# Designing a minibinder against a putative quinol monooxygenase

The target is a putative quinol monooxygenase from Pseudomonadota, possibly a single domain of it.

Target sequence: MIKMTLSALALGLAGVGVTTIPAAAQTPAPTYRQLDAGEHALVVRFTVLPEQRENFLRVMKARIADSRTHPAVVDFRILATADPLVFQGFESFTSRAAFQEFARTPQSHAFLTEMKSILARYLEVSFLTPLP

Starting binder: MDEFERTFSEIQKEIMNNPEKYKKEFEKLDDGLSDEEKDEKVIRLIIKEIGSKPSEEDLEFFLDFLPVMLDFYKR

All structures and effects on binding are computational predictions, not measurements.

## The aromatic core and its neighbors

The first design, F8Y, ranks level with the starting binder, which remains the reference. On helix 1, either ring lies against target strand residues Val125 and Phe127, and the hydroxyl finds no new partner.

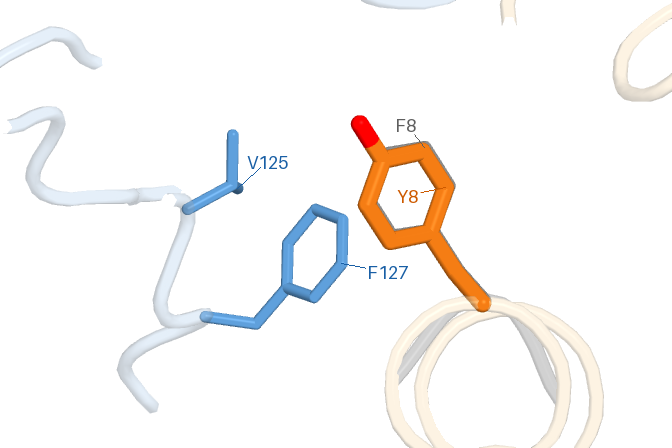
F8Y beside target Val125 and Phe127, with the old side chain gray, the new one orange and target residues blue. The close-ups each come from a single predicted structure, whose polar contacts are dashed; the text goes by what most predictions agree on, which may be fewer bonds.

F61R is predicted to weaken binding. On helix 4, Phe61 covers the target's helical residues Phe99, Gln100, Ala103 and Arg104. Arginine packs against and hydrogen-bonds to Gln100 alone, bringing its positive charge near Arg104, and binder Phe4 loses much of its packing. Poorer burial and repulsion probably both contribute.

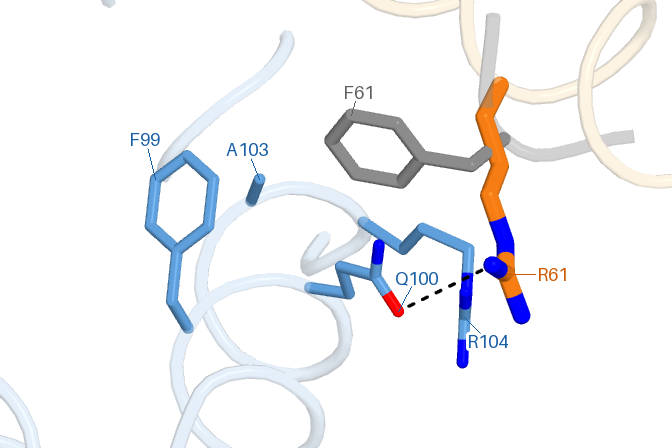
F61R with target Phe99, Gln100, Ala103 and Arg104.

D58E/F61H/F72L ranks far lower. In the reference, binder Asp58 pairs with target Arg96, Phe61 covers the target helix, and Phe72 touches target Tyr122. The variant cannot be placed reliably. Shrinking both rings may cost too much nonpolar surface, but no single edit can be blamed.

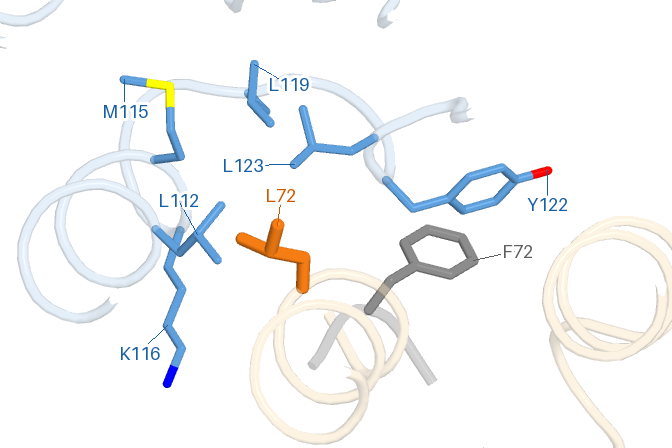
F72L amid target Leu112, Lys116, Leu119 and Tyr122.

M69Q is computed to be neutral. On helix 4, Met69 only grazes target Tyr122 and Leu123, whereas glutamine hydrogen-bonds to the Leu123 backbone. Binder Phe4 meanwhile loses target Phe127, perhaps offsetting the gain.

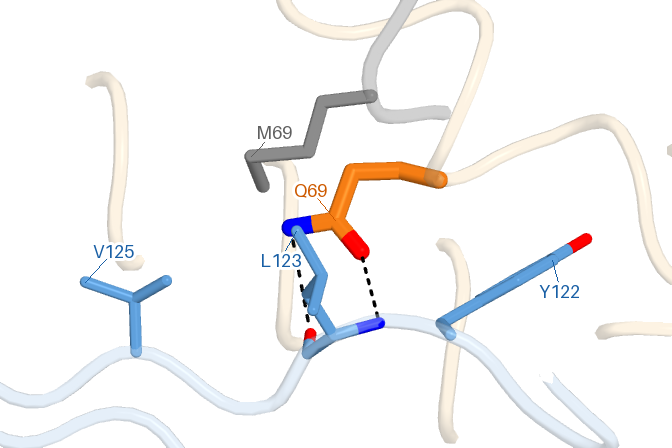
M69Q near target Tyr122, Leu123 and Val125.

F4S/F8Y/E60T is computed to be unfavorable. On helix 1, Phe4 sits among target Arg96, Phe99, Gln100 and Phe127, while serine offers only a hydrogen bond to Arg96. Binder Tyr8 keeps the strand contacts, and Thr60 gives up a marginal touch on target Arg104. As F8Y alone is neutral, the missing Phe4 ring is the likeliest cause, though it is not isolated here.

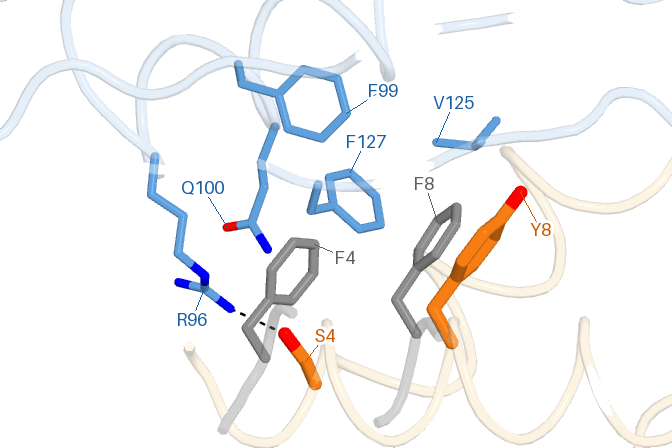
F4S/F8Y with target Arg96, Phe99, Gln100, Val125 and Phe127.

With E5R/F8R/F72W, predicted binding weakens sharply. The edits replace binder residues that engage the target's strands (Glu5 and Phe8) and its loop residue Tyr122 (Phe72). No dependable pose emerges, so the idea that arginine is poorly tolerated against nonpolar target Val125 and Phe127 remains an inference.

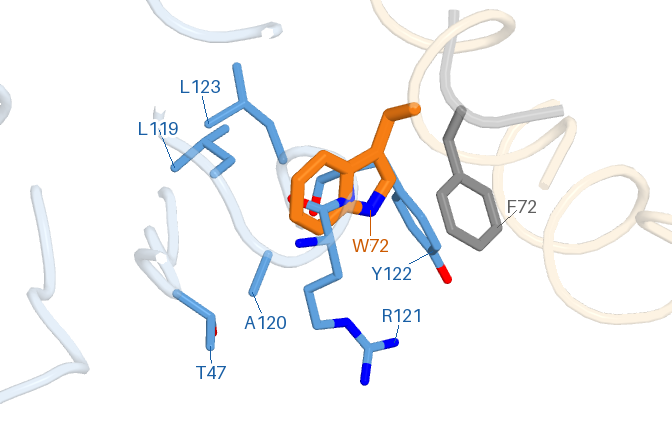
F72W, overlaid on the reference pose, near target Thr47 and Leu119 through Leu123.

## The rim near target Arg104 and Tyr122

E60H leaves the ranking essentially unchanged. Glutamate and histidine both merely brush target Arg104 from helix 4, so the acid seems to contribute little.

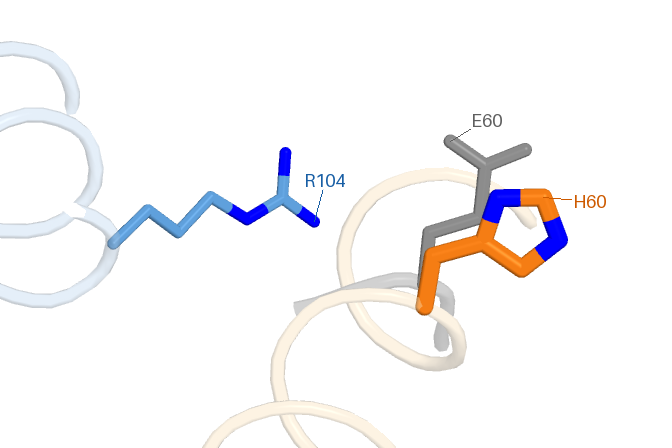
E60H beside target Arg104.

M16K makes no appreciable predicted difference. From helix 1, lysine rests on target Tyr122 as methionine does, presumably through its aliphatic stem.

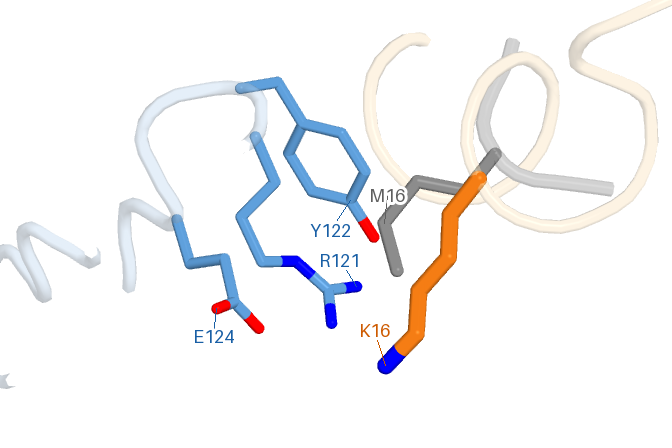
M16K near target Arg121, Tyr122 and Glu124.

## The binder's N-terminal end

D2E/F4I/F8L is computed to be strongly unfavorable. In the reference, binder Asp2 forms a salt bridge to target Arg96, and the Phe4 and Phe8 rings together span target helix and strand. The variant has no trustworthy placement. Branched aliphatic side chains may substitute poorly for broad rings, but the edits cannot be separated.

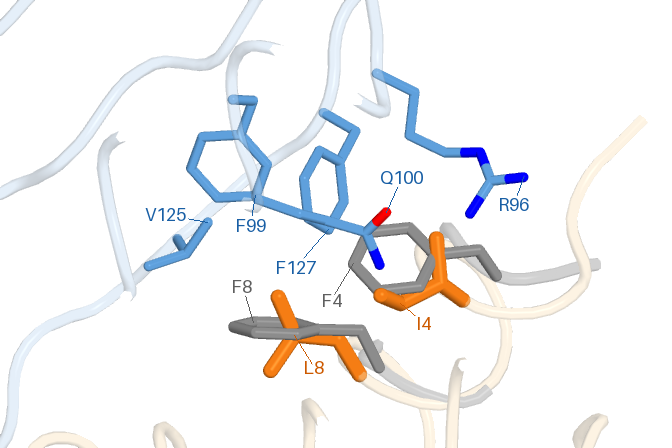
F4I/F8L, overlaid on the reference pose, with target Arg96, Phe99, Gln100, Val125 and Phe127.

F4Q ranks lower. Glutamine hydrogen-bonds to target Arg96 and Gln100 but gives up Phe99 and Phe127, and binder Phe61 slips off target Ala103 and Arg104. As with serine, polar bonds apparently fail to repay the loss of the ring.

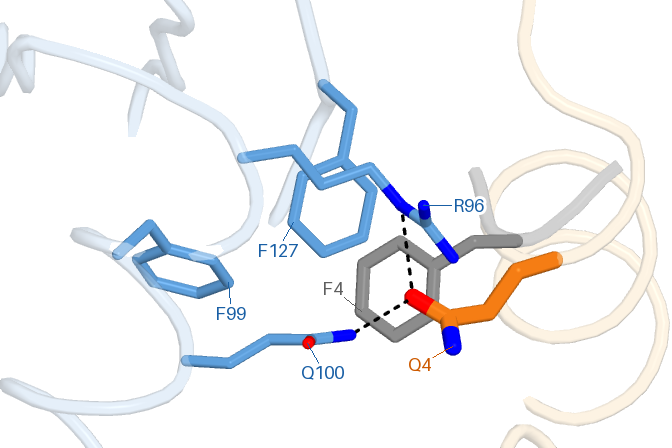
F4Q among target Arg96, Phe99, Gln100 and Phe127.

E5R/E57N/D64E ranks alongside the reference, which is still the starting binder. Arg5 leaves target His40 and lies along target Phe127, Leu128 and Thr129. On helix 4, marginal contacts firm up: Asn57 hydrogen-bonds to target Gln100, and Glu64 makes a salt bridge to target Arg104 and a hydrogen bond to His109. Binder Phe4 and Phe61 lose some packing, which may cancel these gains.

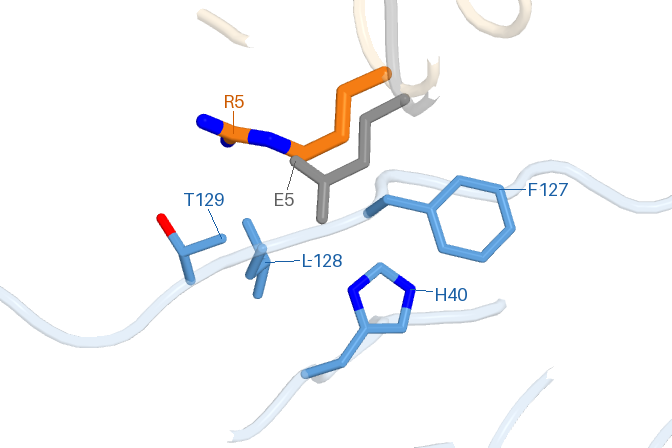
E5R with target His40, Phe127, Leu128 and Thr129.

## The target helix around His109

V68Y is predicted to strengthen binding and becomes the reference. On helix 4, valine touches target Leu112 and Lys116, whereas tyrosine keeps Leu112 and exchanges Lys116 for His109. The larger ring plausibly covers this surface better and offers the histidine an aromatic partner.

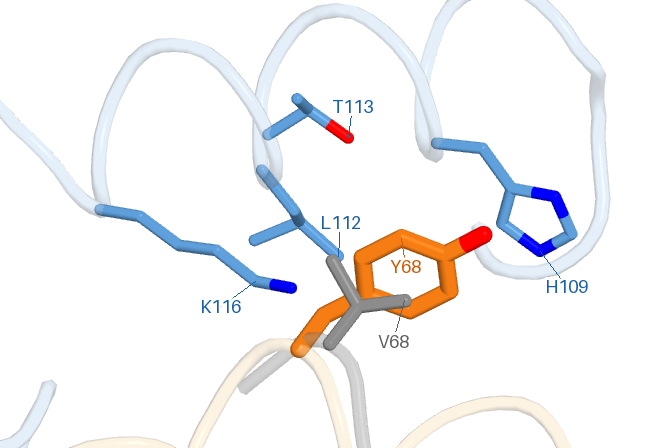
V68Y against target His109, Leu112, Thr113 and Lys116.

## The target strand from Glu124 to Phe127

Added to V68Y, F8Y ranks higher and is carried forward. The ring still lies on target Val125 and Phe127, so its own contacts do not explain the gain. Elsewhere, binder Phe65 gains target Arg104 and His109, and binder Asp2 packs against target Arg96, while binder Phe4, Met16 and Phe61 shed some packing. The interface may settle differently with Tyr68 present, which would explain why the same edit is neutral in the starting binder.

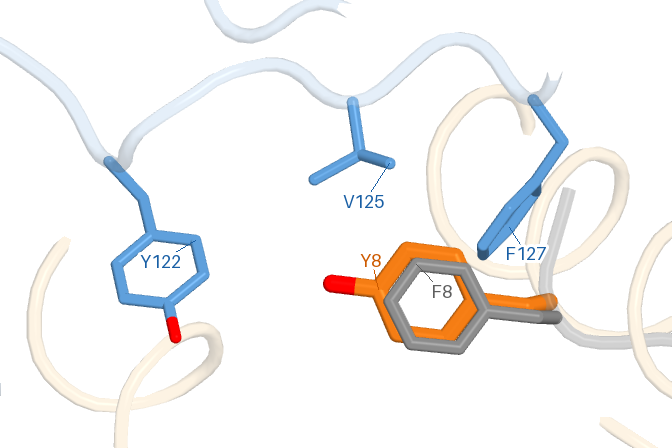
F8Y with target Tyr122, Val125 and Phe127.

M16K on this background is computed to be neutral and is not kept. Binder Met16 now rests on target Glu124. Lysine forms a salt bridge there but also approaches target Arg45, so attraction and repulsion may balance.

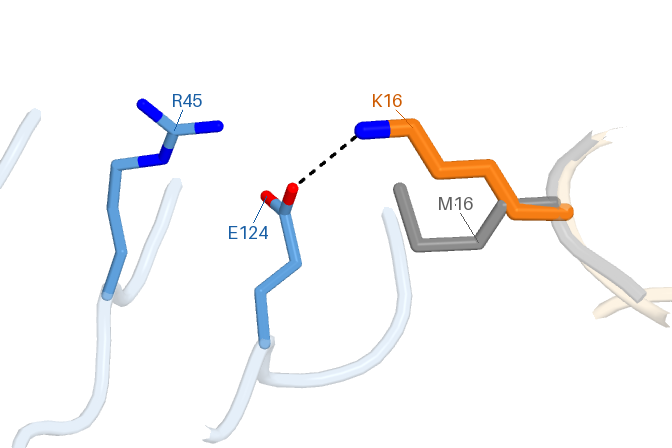
M16K with target Arg45 and Glu124.

## The charges around target Arg104

S9T/E60K/D64E is computed to be favorable, and all three edits enter the reference. Before and after, binder position 9 only skims target Phe127, and position 60 only skims target Arg104. Binder Asp64 by now has a salt bridge to Arg104, which glutamate keeps, while binder Asp58 loses its bridge to target Arg96. The longer acid might reach more comfortably, but the contacts neither explain the gain nor single out an edit.

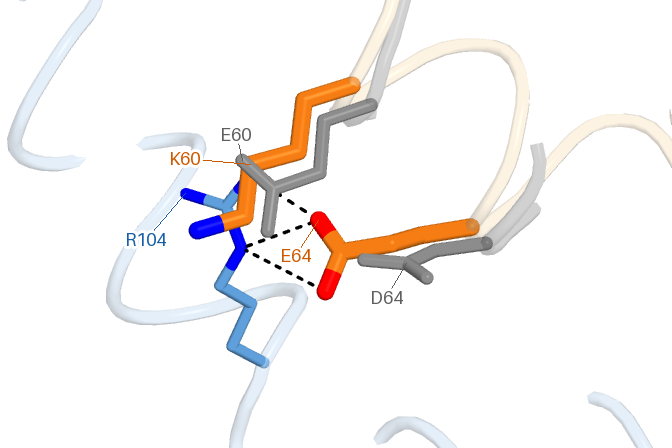
E60K/D64E beside target Arg104.

E64H is predicted to weaken binding greatly. Histidine abandons the salt bridge with target Arg104 to pack against and hydrogen-bond to target His109. Even a new bridge from binder Asp71 to target Lys116 does not compensate, suggesting that Arg104 needs an acidic partner in this background.

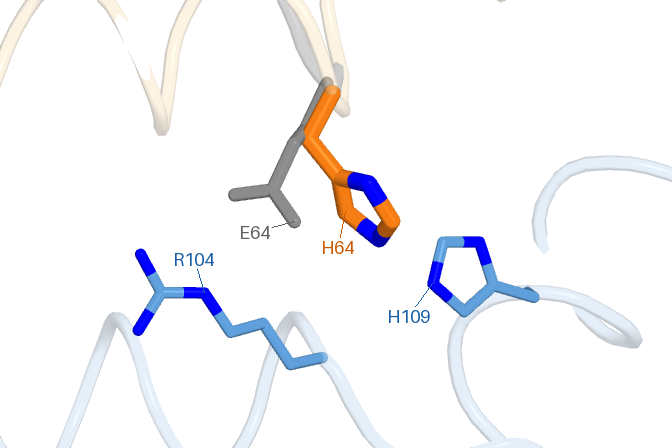
E64H with target Arg104 and His109.

## The whole interface

The best design is F8Y/S9T/E60K/D64E/V68Y, which ranks far above the starting binder and has a confidently predicted interface.

Final binder: MDEFERTYTEIQKEIMNNPEKYKKEFEKLDDGLSDEEKDEKVIRLIIKEIGSKPSEEDLKFFLEFLPYMLDFYKR

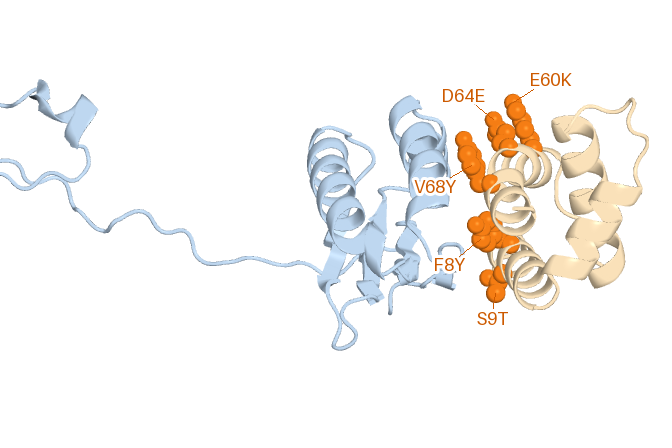
The final complex, with the target pale blue, the binder pale orange and side chains changed from the start as orange spheres.

The predictions favor a broad aromatic face across binder helices 1 and 4. On helix 1, Phe4 lies against target Arg96 and Phe127, Tyr8 covers target Val125 and Phe127, and Gln12 hydrogen-bonds to the target strand's backbone. On helix 4, Phe61 covers target Phe99, Gln100 and Ala103, while Tyr68 reaches target His109, Leu112 and Tyr122 and hydrogen-bonds to the histidine. Tyrosine outranks phenylalanine at position 8 only once Tyr68 is present. Binder Phe65, Phe72 and Tyr73 extend this face, though none is tested alone.

Among charges, the predictions most clearly favor an acid at binder position 64, opposite target Arg104, with glutamate in the best design. Binder positions 16, 60 and 69 appear more tolerant. The changes to avoid are polar replacements for Phe4, arginine at 61, histidine in place of Glu64, and replacing several core rings together. In these models, an added hydrogen bond does not make up for a lost ring or for the salt bridge to target Arg104.